The target was a Dabb family protein from Micrococcales.

Target sequence: MTAVRHTVAFALPHPPDSAEEAAFLADARRLATIPGVEGFVVLRADGGELPLALSMEFADRDAYAAYDADPLHRDFVERRWLPTVTAFQEADFAVVPPPSALG

Starting nanobody, with residues numbered sequentially: QVQLQESGGGLVQPGGSLRLSCTASESTDSIEFMGWYRQISGKERELVARIYNDDGSTDYSDSVKGRFTITRDNTKNTVYLQMNSLKRGDTAVYYCNALEKGLDFGRIIWGQGTQVTVSS

Backbone model:
């Protein structure tokens, strides 16, 4: 099994620190409650056209697929993501585990 | 950059029909889906219908199933929304949208909206 880190950088039409941005991010943070989501963070980029990111980890690709299909995630995509986000870029990574201590 | 041009809105009696069109300014090869949202006054924008470019599959909101049909003409880069059996509750601004997606990068594109008014 190989853990997966899912990161999506994105842009909103709202100014940074606006009430609209905060409301979007509050809804996005609810994704962290979906079973199998680990290490969920909201990030702000230093400049550029994609100033925000969500990043989260799954124990394996099956957990990631379950997240993708989860009703809370699908509702967020339909009601918040698609109507609000203007641009985004996804980056999925296989986690490279640290070396074993046994030599 | 892809732009969307809508047409076909207007005033219609309850039980009537309208057909909306949305034309993309460029080839739809990079467009994953095109579709329609609507904004009823005082409410959030909601999905009406969507059609996926890869396999032609469709999504409809429950409130329009059986009454509305989305279709696509790839030779004209155009999607159509056939709206039958219109009700007063269908009165809204209808927005075409599209997801333009390359490898991992996506851009969500909106038309300017067209008013549909169902009134006797």
């Amino acid at each position: 099994m190989t853990a997966v880190r899912h990161t999506v950088a994105f842009a909103l039409p709202h100014p940074p620190d606006s009430a609209e941005e905060a409301a979007f991010l509050a809804d996005a943070r609810r994704l962290a409650t979906i079973p199998g989501v680990e290490g969920f963070v909201v990030l702000r980029a230093d400049g550029g056209e994609l100033p925000l990111a969500l990043s989260m980890e799954f124990a394996d690709r099956d957990a990631y697929a379950a997240y993708d299909a989860d009703p809370l995630h699908r509702d967020f995509v339909e009601r918040r993501w698609l109507p609000t986000v203007t641009a985004f870029q996804e980056a999925d990574f296989a986690v490279v585990p640290p070396p074993s201590a046994l030599g | 950059q892809v732009q969307l041009q809508e047409s076909g809105g207007g005033l219609v009696q309850p039980g009537g029909s309208l057909r909306l069109s949305c034309t993309a300014s460029e080839s739809t090869d990079s467009i994953e889906f095109m579709g329609w949202y609507r904004q009823i006054s005082g409410k959030e924008r909601e999905l009406v219908a969507r059609i996926y470019n890869d396999d032609g599959s469709t999504d409809y909101s429950d409130s329009v199933k059986g009454r509305f049909t989305i279709t696509r003409d790839n030779t004209k880069n155009t999607v159509y929304l056939q709206m039958n059996s219109l009700k007063r509750g269908d009165t809204a601004v209808y927005y075409c949208n599209a997801l333009e997606k390359g490898l991992d990068f996506g851009r969500i594109i909106w038309g300017q909206g067209t008013q549909v008014t169902v009134s006797s």

All structures and outcomes described here are computed predictions, not measurements, and real binding may differ.

The first candidate carried G106F in the binder's CDR3, where the glycine had formed a main-chain hydrogen bond with target F88. Predicted affinity increased, and this candidate became the incumbent, the best design so far and the basis for further edits. F106 kept the hydrogen bond and laid its ring against F88, while the neighboring binder residue F105 gained contact with target E49. The likely benefit was that a position previously engaged only through its backbone now also covered part of an aromatic side chain on the target.

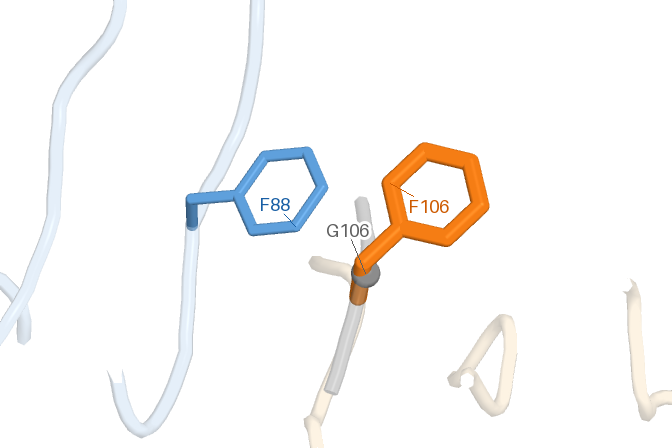
G106F beside target F88, with the old side chain in gray, the new one in orange and target residues in blue. Each close-up shows one of several predicted models, with close polar atoms joined by dashes; the text counts only contacts that most of the models share.

The edit F106L replaced that ring, which rested on target F88 above the backbone hydrogen bond, with an aliphatic side chain. Predicted affinity was essentially unchanged, and the incumbent kept F106. Leucine preserved both the hydrogen bond and the side-chain contact, suggesting that covering F88 did not require one aromatic ring to meet another.

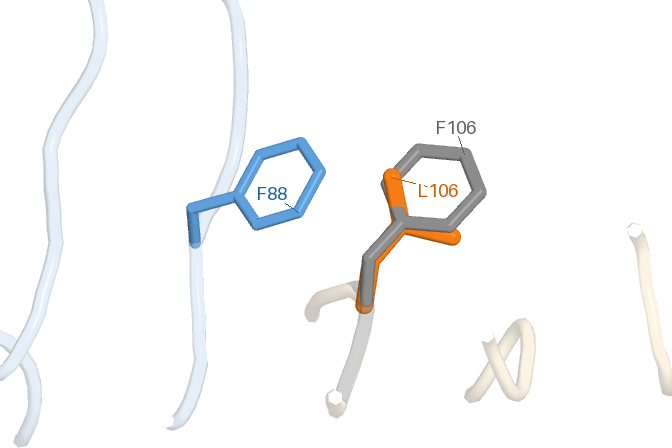
F106L shown with target F88.

In CDR1, F33W enlarged a binder residue that lay against target L82. The edit had no clear effect on predicted affinity and was not kept. W33 touched the same leucine and found no new partner, so the larger ring system apparently fitted without adding anything useful.

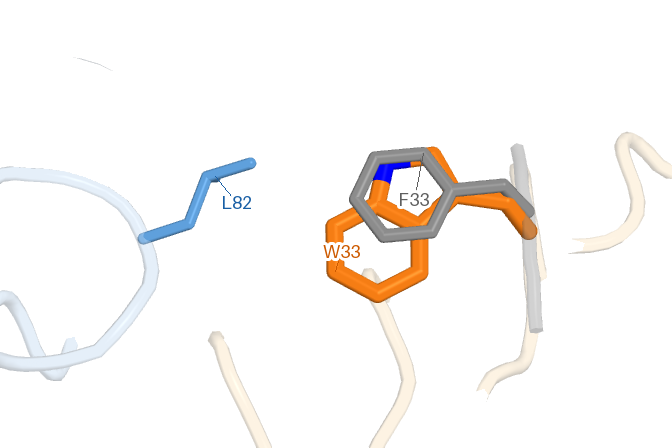
F33W shown with target L82.

The next candidate carried R50I in CDR2, where the arginine had formed a salt bridge with E78 on a target helix. Predicted affinity decreased, and R50 stayed. I50 still touched E78, and the contacts around it shifted: binder Y37 hydrogen-bonded to the E78 backbone, and binder Y52 hydrogen-bonded to E78 and met target R74. In CDR3, however, F105 lost contact with target Q89, and I108 lost its main-chain hydrogen bond to target T86. Setting a nonpolar side chain against a carboxylate was probably unfavorable, although the loosening of CDR3 may also have contributed.

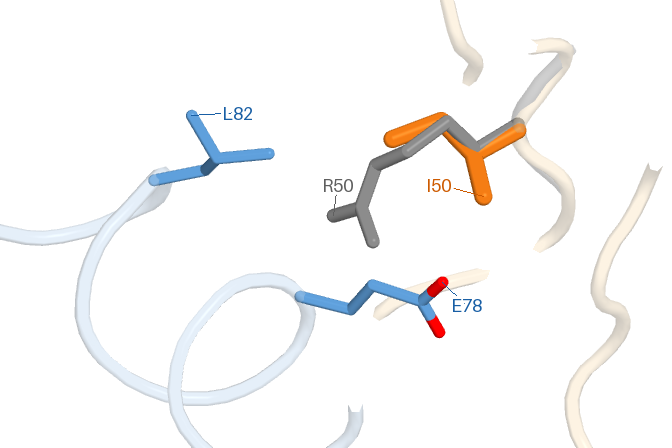
R50I with target E78 and L82, the old binder superposed on the new pose.

F105I altered a CDR3 residue whose ring had spread across target E49, L50, A87 and Q89. Predicted affinity rose, making this the new incumbent, with both G106F and F105I. The isoleucine touched only L50 and Q89, and binder D104 lost a backbone hydrogen bond to Q89, so the contacts alone did not explain the gain. One possibility is that a compact, β-branched residue, which favors an extended backbone, suited a stretch of CDR3 running alongside a target strand.

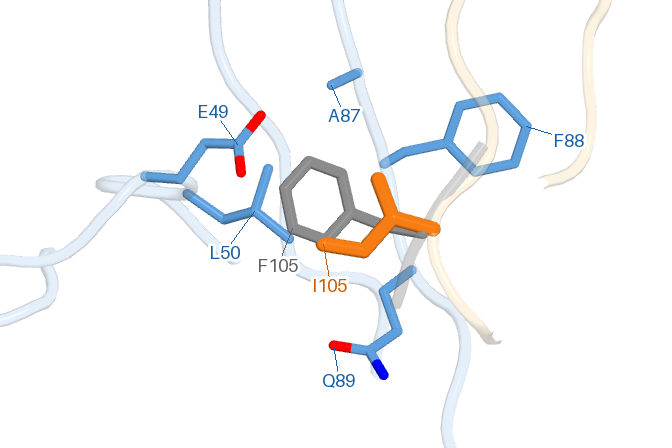
F105I among target E49, L50, A87, F88 and Q89.

With F33I, the CDR1 ring that leaned on target L82 was exchanged for a shorter, branched side chain. The result was a decrease in predicted affinity, and the edit was dropped. I33 made no stable contact with the target, and a new contact between binder Y37 and target P83 did not make up the difference. Since tryptophan had been tolerated here, the position seemed to need enough reach to meet L82, which hydrophobicity alone did not supply.

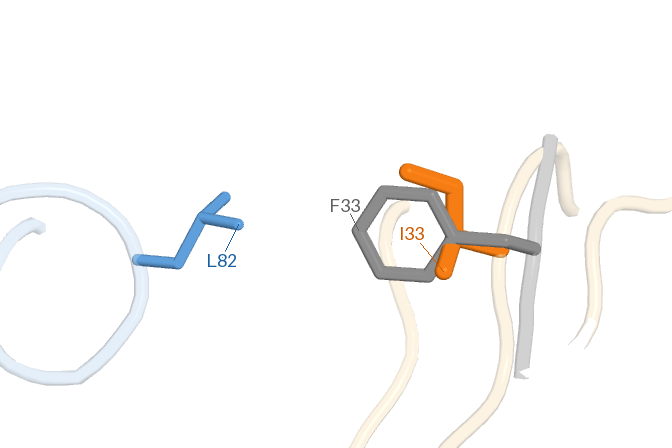
F33I shown with target L82.

D104S removed a negative charge from a CDR3 residue that only grazed target F88 and Q89. Predicted affinity held steady, leaving the incumbent in place. Serine was just as marginally involved with those residues, which suggested that the aspartate's carboxylate contributed little to the interface.

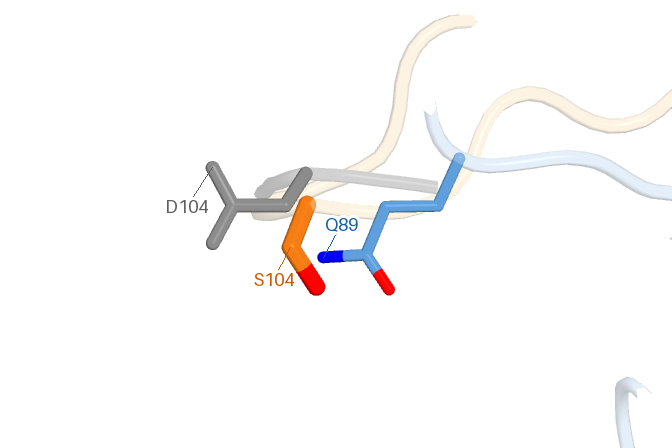
D104S shown with target Q89.

I105T introduced a hydroxyl group where the binder's isoleucine had been in contact with target L50 and Q89. Predicted affinity remained about the same, and I105 was retained. Threonine only brushed A87, F88 and Q89 and no longer engaged L50. That this loss carried no clear cost argued against hydrophobic burial as the main role of position 105. It fitted the idea that shape mattered more, since threonine is also small and β-branched.

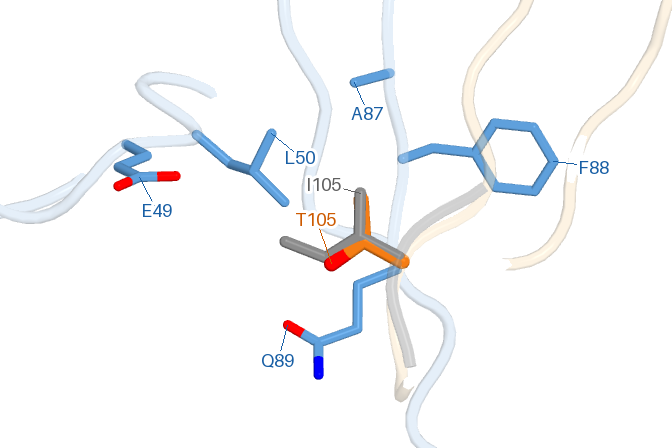
I105T among target E49, L50, A87, F88 and Q89.

The following candidate combined I105G/R107L/I108V in CDR3. In the incumbent, I105 touched target L50 and Q89, R107 formed a salt bridge with E49, and I108 lay against L82, V85 and F88 while pairing its backbone with T86. Predicted affinity fell, and none of the edits was kept. G105 made only faint contact with F88 and Q89, and L107 traded the salt bridge for contact with A87. V108 kept the hydrogen bond and touched V85, T86 and F88, but no longer reached L82. Elsewhere, binder Y37 bonded to the backbone of target E78, and binder E44 formed a salt bridge with target R79. The lost charge pair, the shorter side chain at 108 and the flexibility of glycine were all plausible causes that could not be separated.

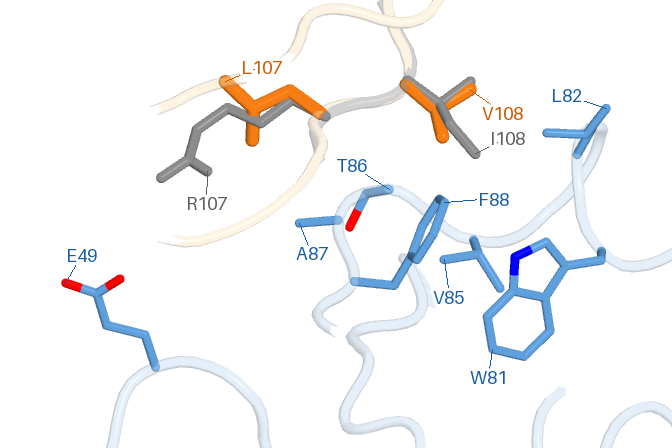
I108V and R107L with target E49, W81, L82, V85, T86, A87 and F88.

F33L/D104E/I105F changed the binder's CDR1 contact with target L82, the aspartate at the fringe of F88 and Q89, and the isoleucine against L50 and Q89. This combination lowered predicted affinity and was set aside. L33, like I33 before it, had no lasting contact with the target. E104 made a backbone hydrogen bond to Q89, and F105 touched E49, L50 and Q89. Binder Y37 also gained contacts with target P83 and the E78 backbone, and binder L47 with E78. Despite these additions, the candidate had given up the ring at 33 and reversed the favorable edit at 105, either of which could account for the decrease.

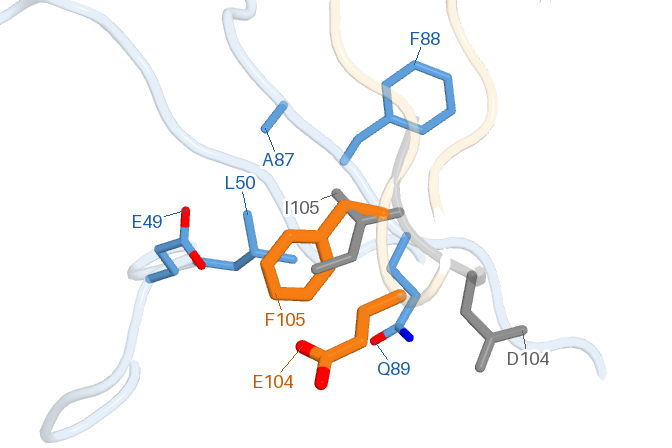
I105F and D104E with target E49, L50, A87, F88 and Q89.

F106Q placed a polar side chain at the binder position that both covered target F88 and hydrogen-bonded to its backbone. No clear change in predicted affinity followed, and the incumbent stood. Glutamine maintained both interactions, and binder Y37 picked up contact with target P83. The methylene groups of glutamine could presumably lie on the F88 ring, so phenylalanine, leucine and glutamine all served about equally well.

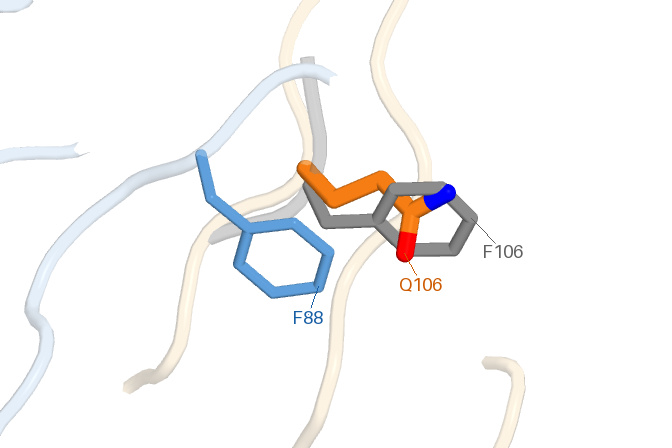
F106Q shown with target F88.

D104E/I105W/F106I altered consecutive CDR3 residues that had, respectively, skimmed target F88 and Q89, touched L50 and Q89, and engaged F88 through both backbone and side chain. Predicted affinity decreased, so the incumbent was unchanged. E104 formed a backbone hydrogen bond to Q89, W105 contacted E49, L50 and Q89, and I106 preserved the interactions with F88. The salt bridge between binder R107 and target E49 disappeared. The bulky tryptophan may have crowded E49 away from the arginine, although its effect was not isolated from the other edits.

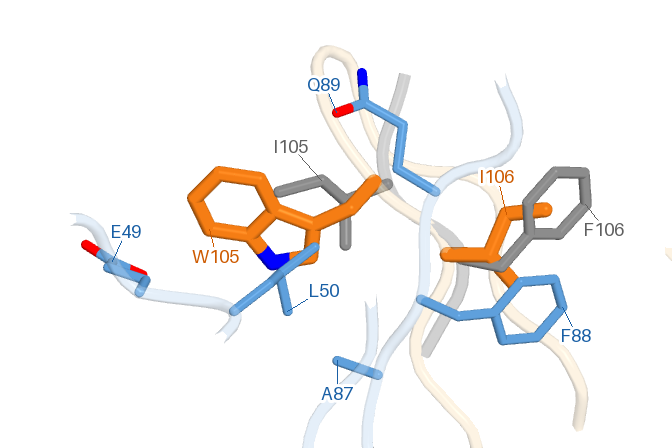
I105W and F106I with target E49, L50, A87, F88 and Q89.

The same stretch, facing target L50, F88 and Q89, was then edited to give D104E/I105L/F106A. Predicted affinity declined, and the candidate was discarded. E104 again bonded to Q89 through its backbone, L105 touched only L50, and A106 kept both the hydrogen bond and some contact with F88. Alanine probably covered less of that ring, and leucine lacked the β-branch of isoleucine. D104E had also now appeared in several candidates with lower predicted affinity, but never alone, so its share remained unknown.

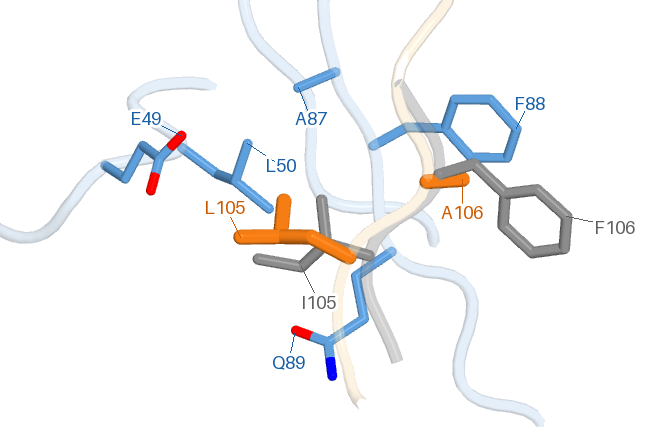
I105L and F106A with target E49, L50, A87, F88 and Q89.

R50S/F106W paired an edit at the CDR2 salt bridge to target E78 with one at the CDR3 contact with F88. Predicted affinity was comparable to that of the incumbent, and neither edit was adopted at this point. S50 hydrogen-bonded to E78, and W106 kept both interactions with F88. Binder Y37 gained contacts with target P83 and the E78 backbone, binder L47 met target R79, and binder I108 lost contact with L82. Compared with R50I, this suggested that a neutral hydrogen-bonding partner for E78 might suffice, though a gain from tryptophan could have masked a loss from serine.

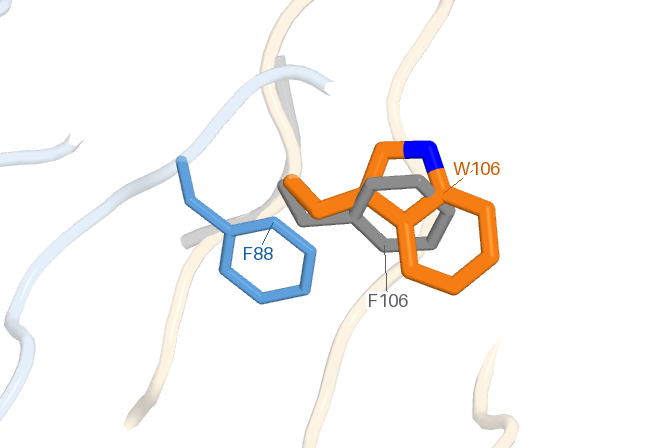
F106W shown with target F88.

In F106W/I108L, the CDR3 edits fell on the phenylalanine covering target F88 and on the isoleucine that contacted L82, V85 and F88 and paired with the T86 backbone. Predicted affinity increased, and the candidate became the incumbent with both edits. The main-chain hydrogen bonds to F88 and T86 persisted. W106 lay on F88, whereas L108 touched L82 and V85 but no longer F88. The larger ring and the differently branched leucine may have shared this hydrophobic patch more comfortably, but neither edit was tested alone.

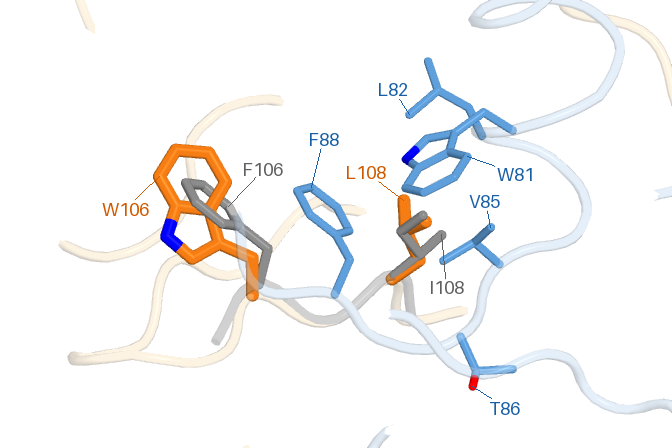
I108L and F106W with target W81, L82, V85, T86 and F88.

K101L/G102E/D104G changed two CDR3 residues with no persistent target contact, together with the aspartate that lightly touched target F88 and Q89. Predicted affinity rose, and all three edits passed into a new incumbent. L101 and E102 remained clear of the target, while G104 formed a backbone hydrogen bond to Q89. That bond was not an adequate explanation, because E104 had also made it in candidates that fared worse. The edits may instead have helped the loop adopt its bound shape, with glycine permitting a turn, but their individual contributions were unresolved.

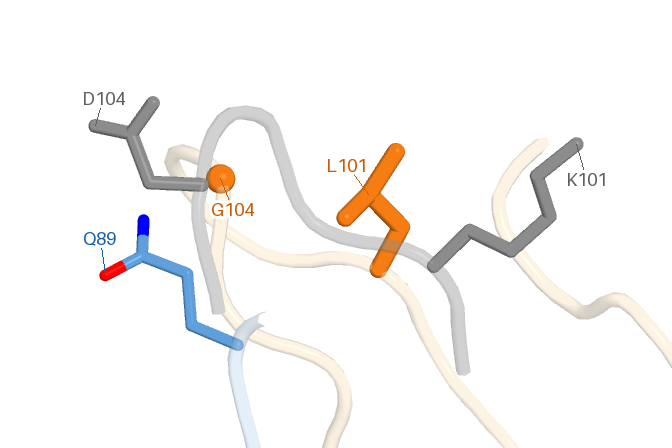
D104G and K101L shown with target Q89.

R50H/I105L/R107N replaced the binder arginines paired with target E78 and E49, along with the isoleucine that now touched only L50. Predicted affinity decreased, and the incumbent was retained. H50 merely grazed L82, and N107 made slight contact with T86 and A87, leaving neither glutamate with its salt bridge. L105 contacted L50, A87 and F88, binder L108 reached F88, and binder Y37 bonded to the E78 backbone. The added contacts probably could not offset the lost charge pairs, although leucine at 105 may itself have been unfavorable.

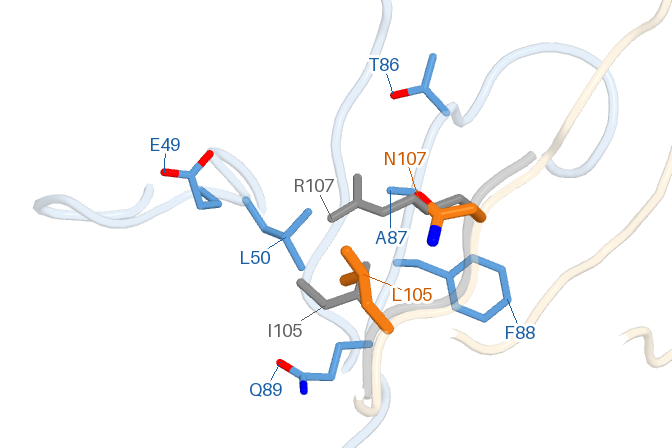
I105L and R107N with target E49, L50, T86, A87, F88 and Q89.

The best design overall differed from the start by K101L/G102E/D104G/F105I/G106W/I108L, all in CDR3. Its predicted affinity was far higher than that of the starting nanobody, and its interface was modelled with confidence.

Final sequence: QVQLQESGGGLVQPGGSLRLSCTASESTDSIEFMGWYRQISGKERELVARIYNDDGSTDYSDSVKGRFTITRDNTKNTVYLQMNSLKRGDTAVYYCNALELELGIWRLIWGQGTQVTVSS

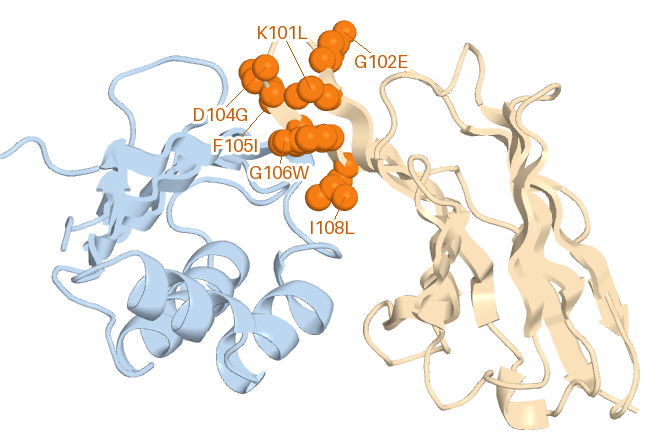
The final complex, with the target in pale blue, the binder in pale orange and side chains that differ from the start as orange spheres.

Overall, the predictions favored a binder whose CDR3 ran along the target strand from T86 to Q89, with backbone hydrogen bonds from 108 to T86, 106 to F88 and 104 to Q89. Position 106 did best with a side chain able to cover target F88: tryptophan was in the best design, and phenylalanine, leucine and glutamine performed alike. Position 105, beside target L50, favored a compact β-branched residue, either isoleucine or threonine. Leucine at 108, against target L82 and V85, and glycine at 104 were favored as parts of combinations. Around this core, an aromatic residue at 33 reached target L82, binder L99 met F88, and framework residues Y37 and W110 rested on P83. The target's acidic residues were well served by arginine, with R107 at E49 and R50 at E78, although serine at 50 was tolerated alongside F106W.

The predictions argued against glycine at 106, a shorter aliphatic residue at 33, isoleucine at 50 and a bulky aromatic residue at 105. Less certainly, because the evidence came only from combined edits, they disfavored glutamate at 104 and loss of the salt bridge between binder R107 and target E49. Additional contacts were not in themselves a reliable guide to higher predicted affinity.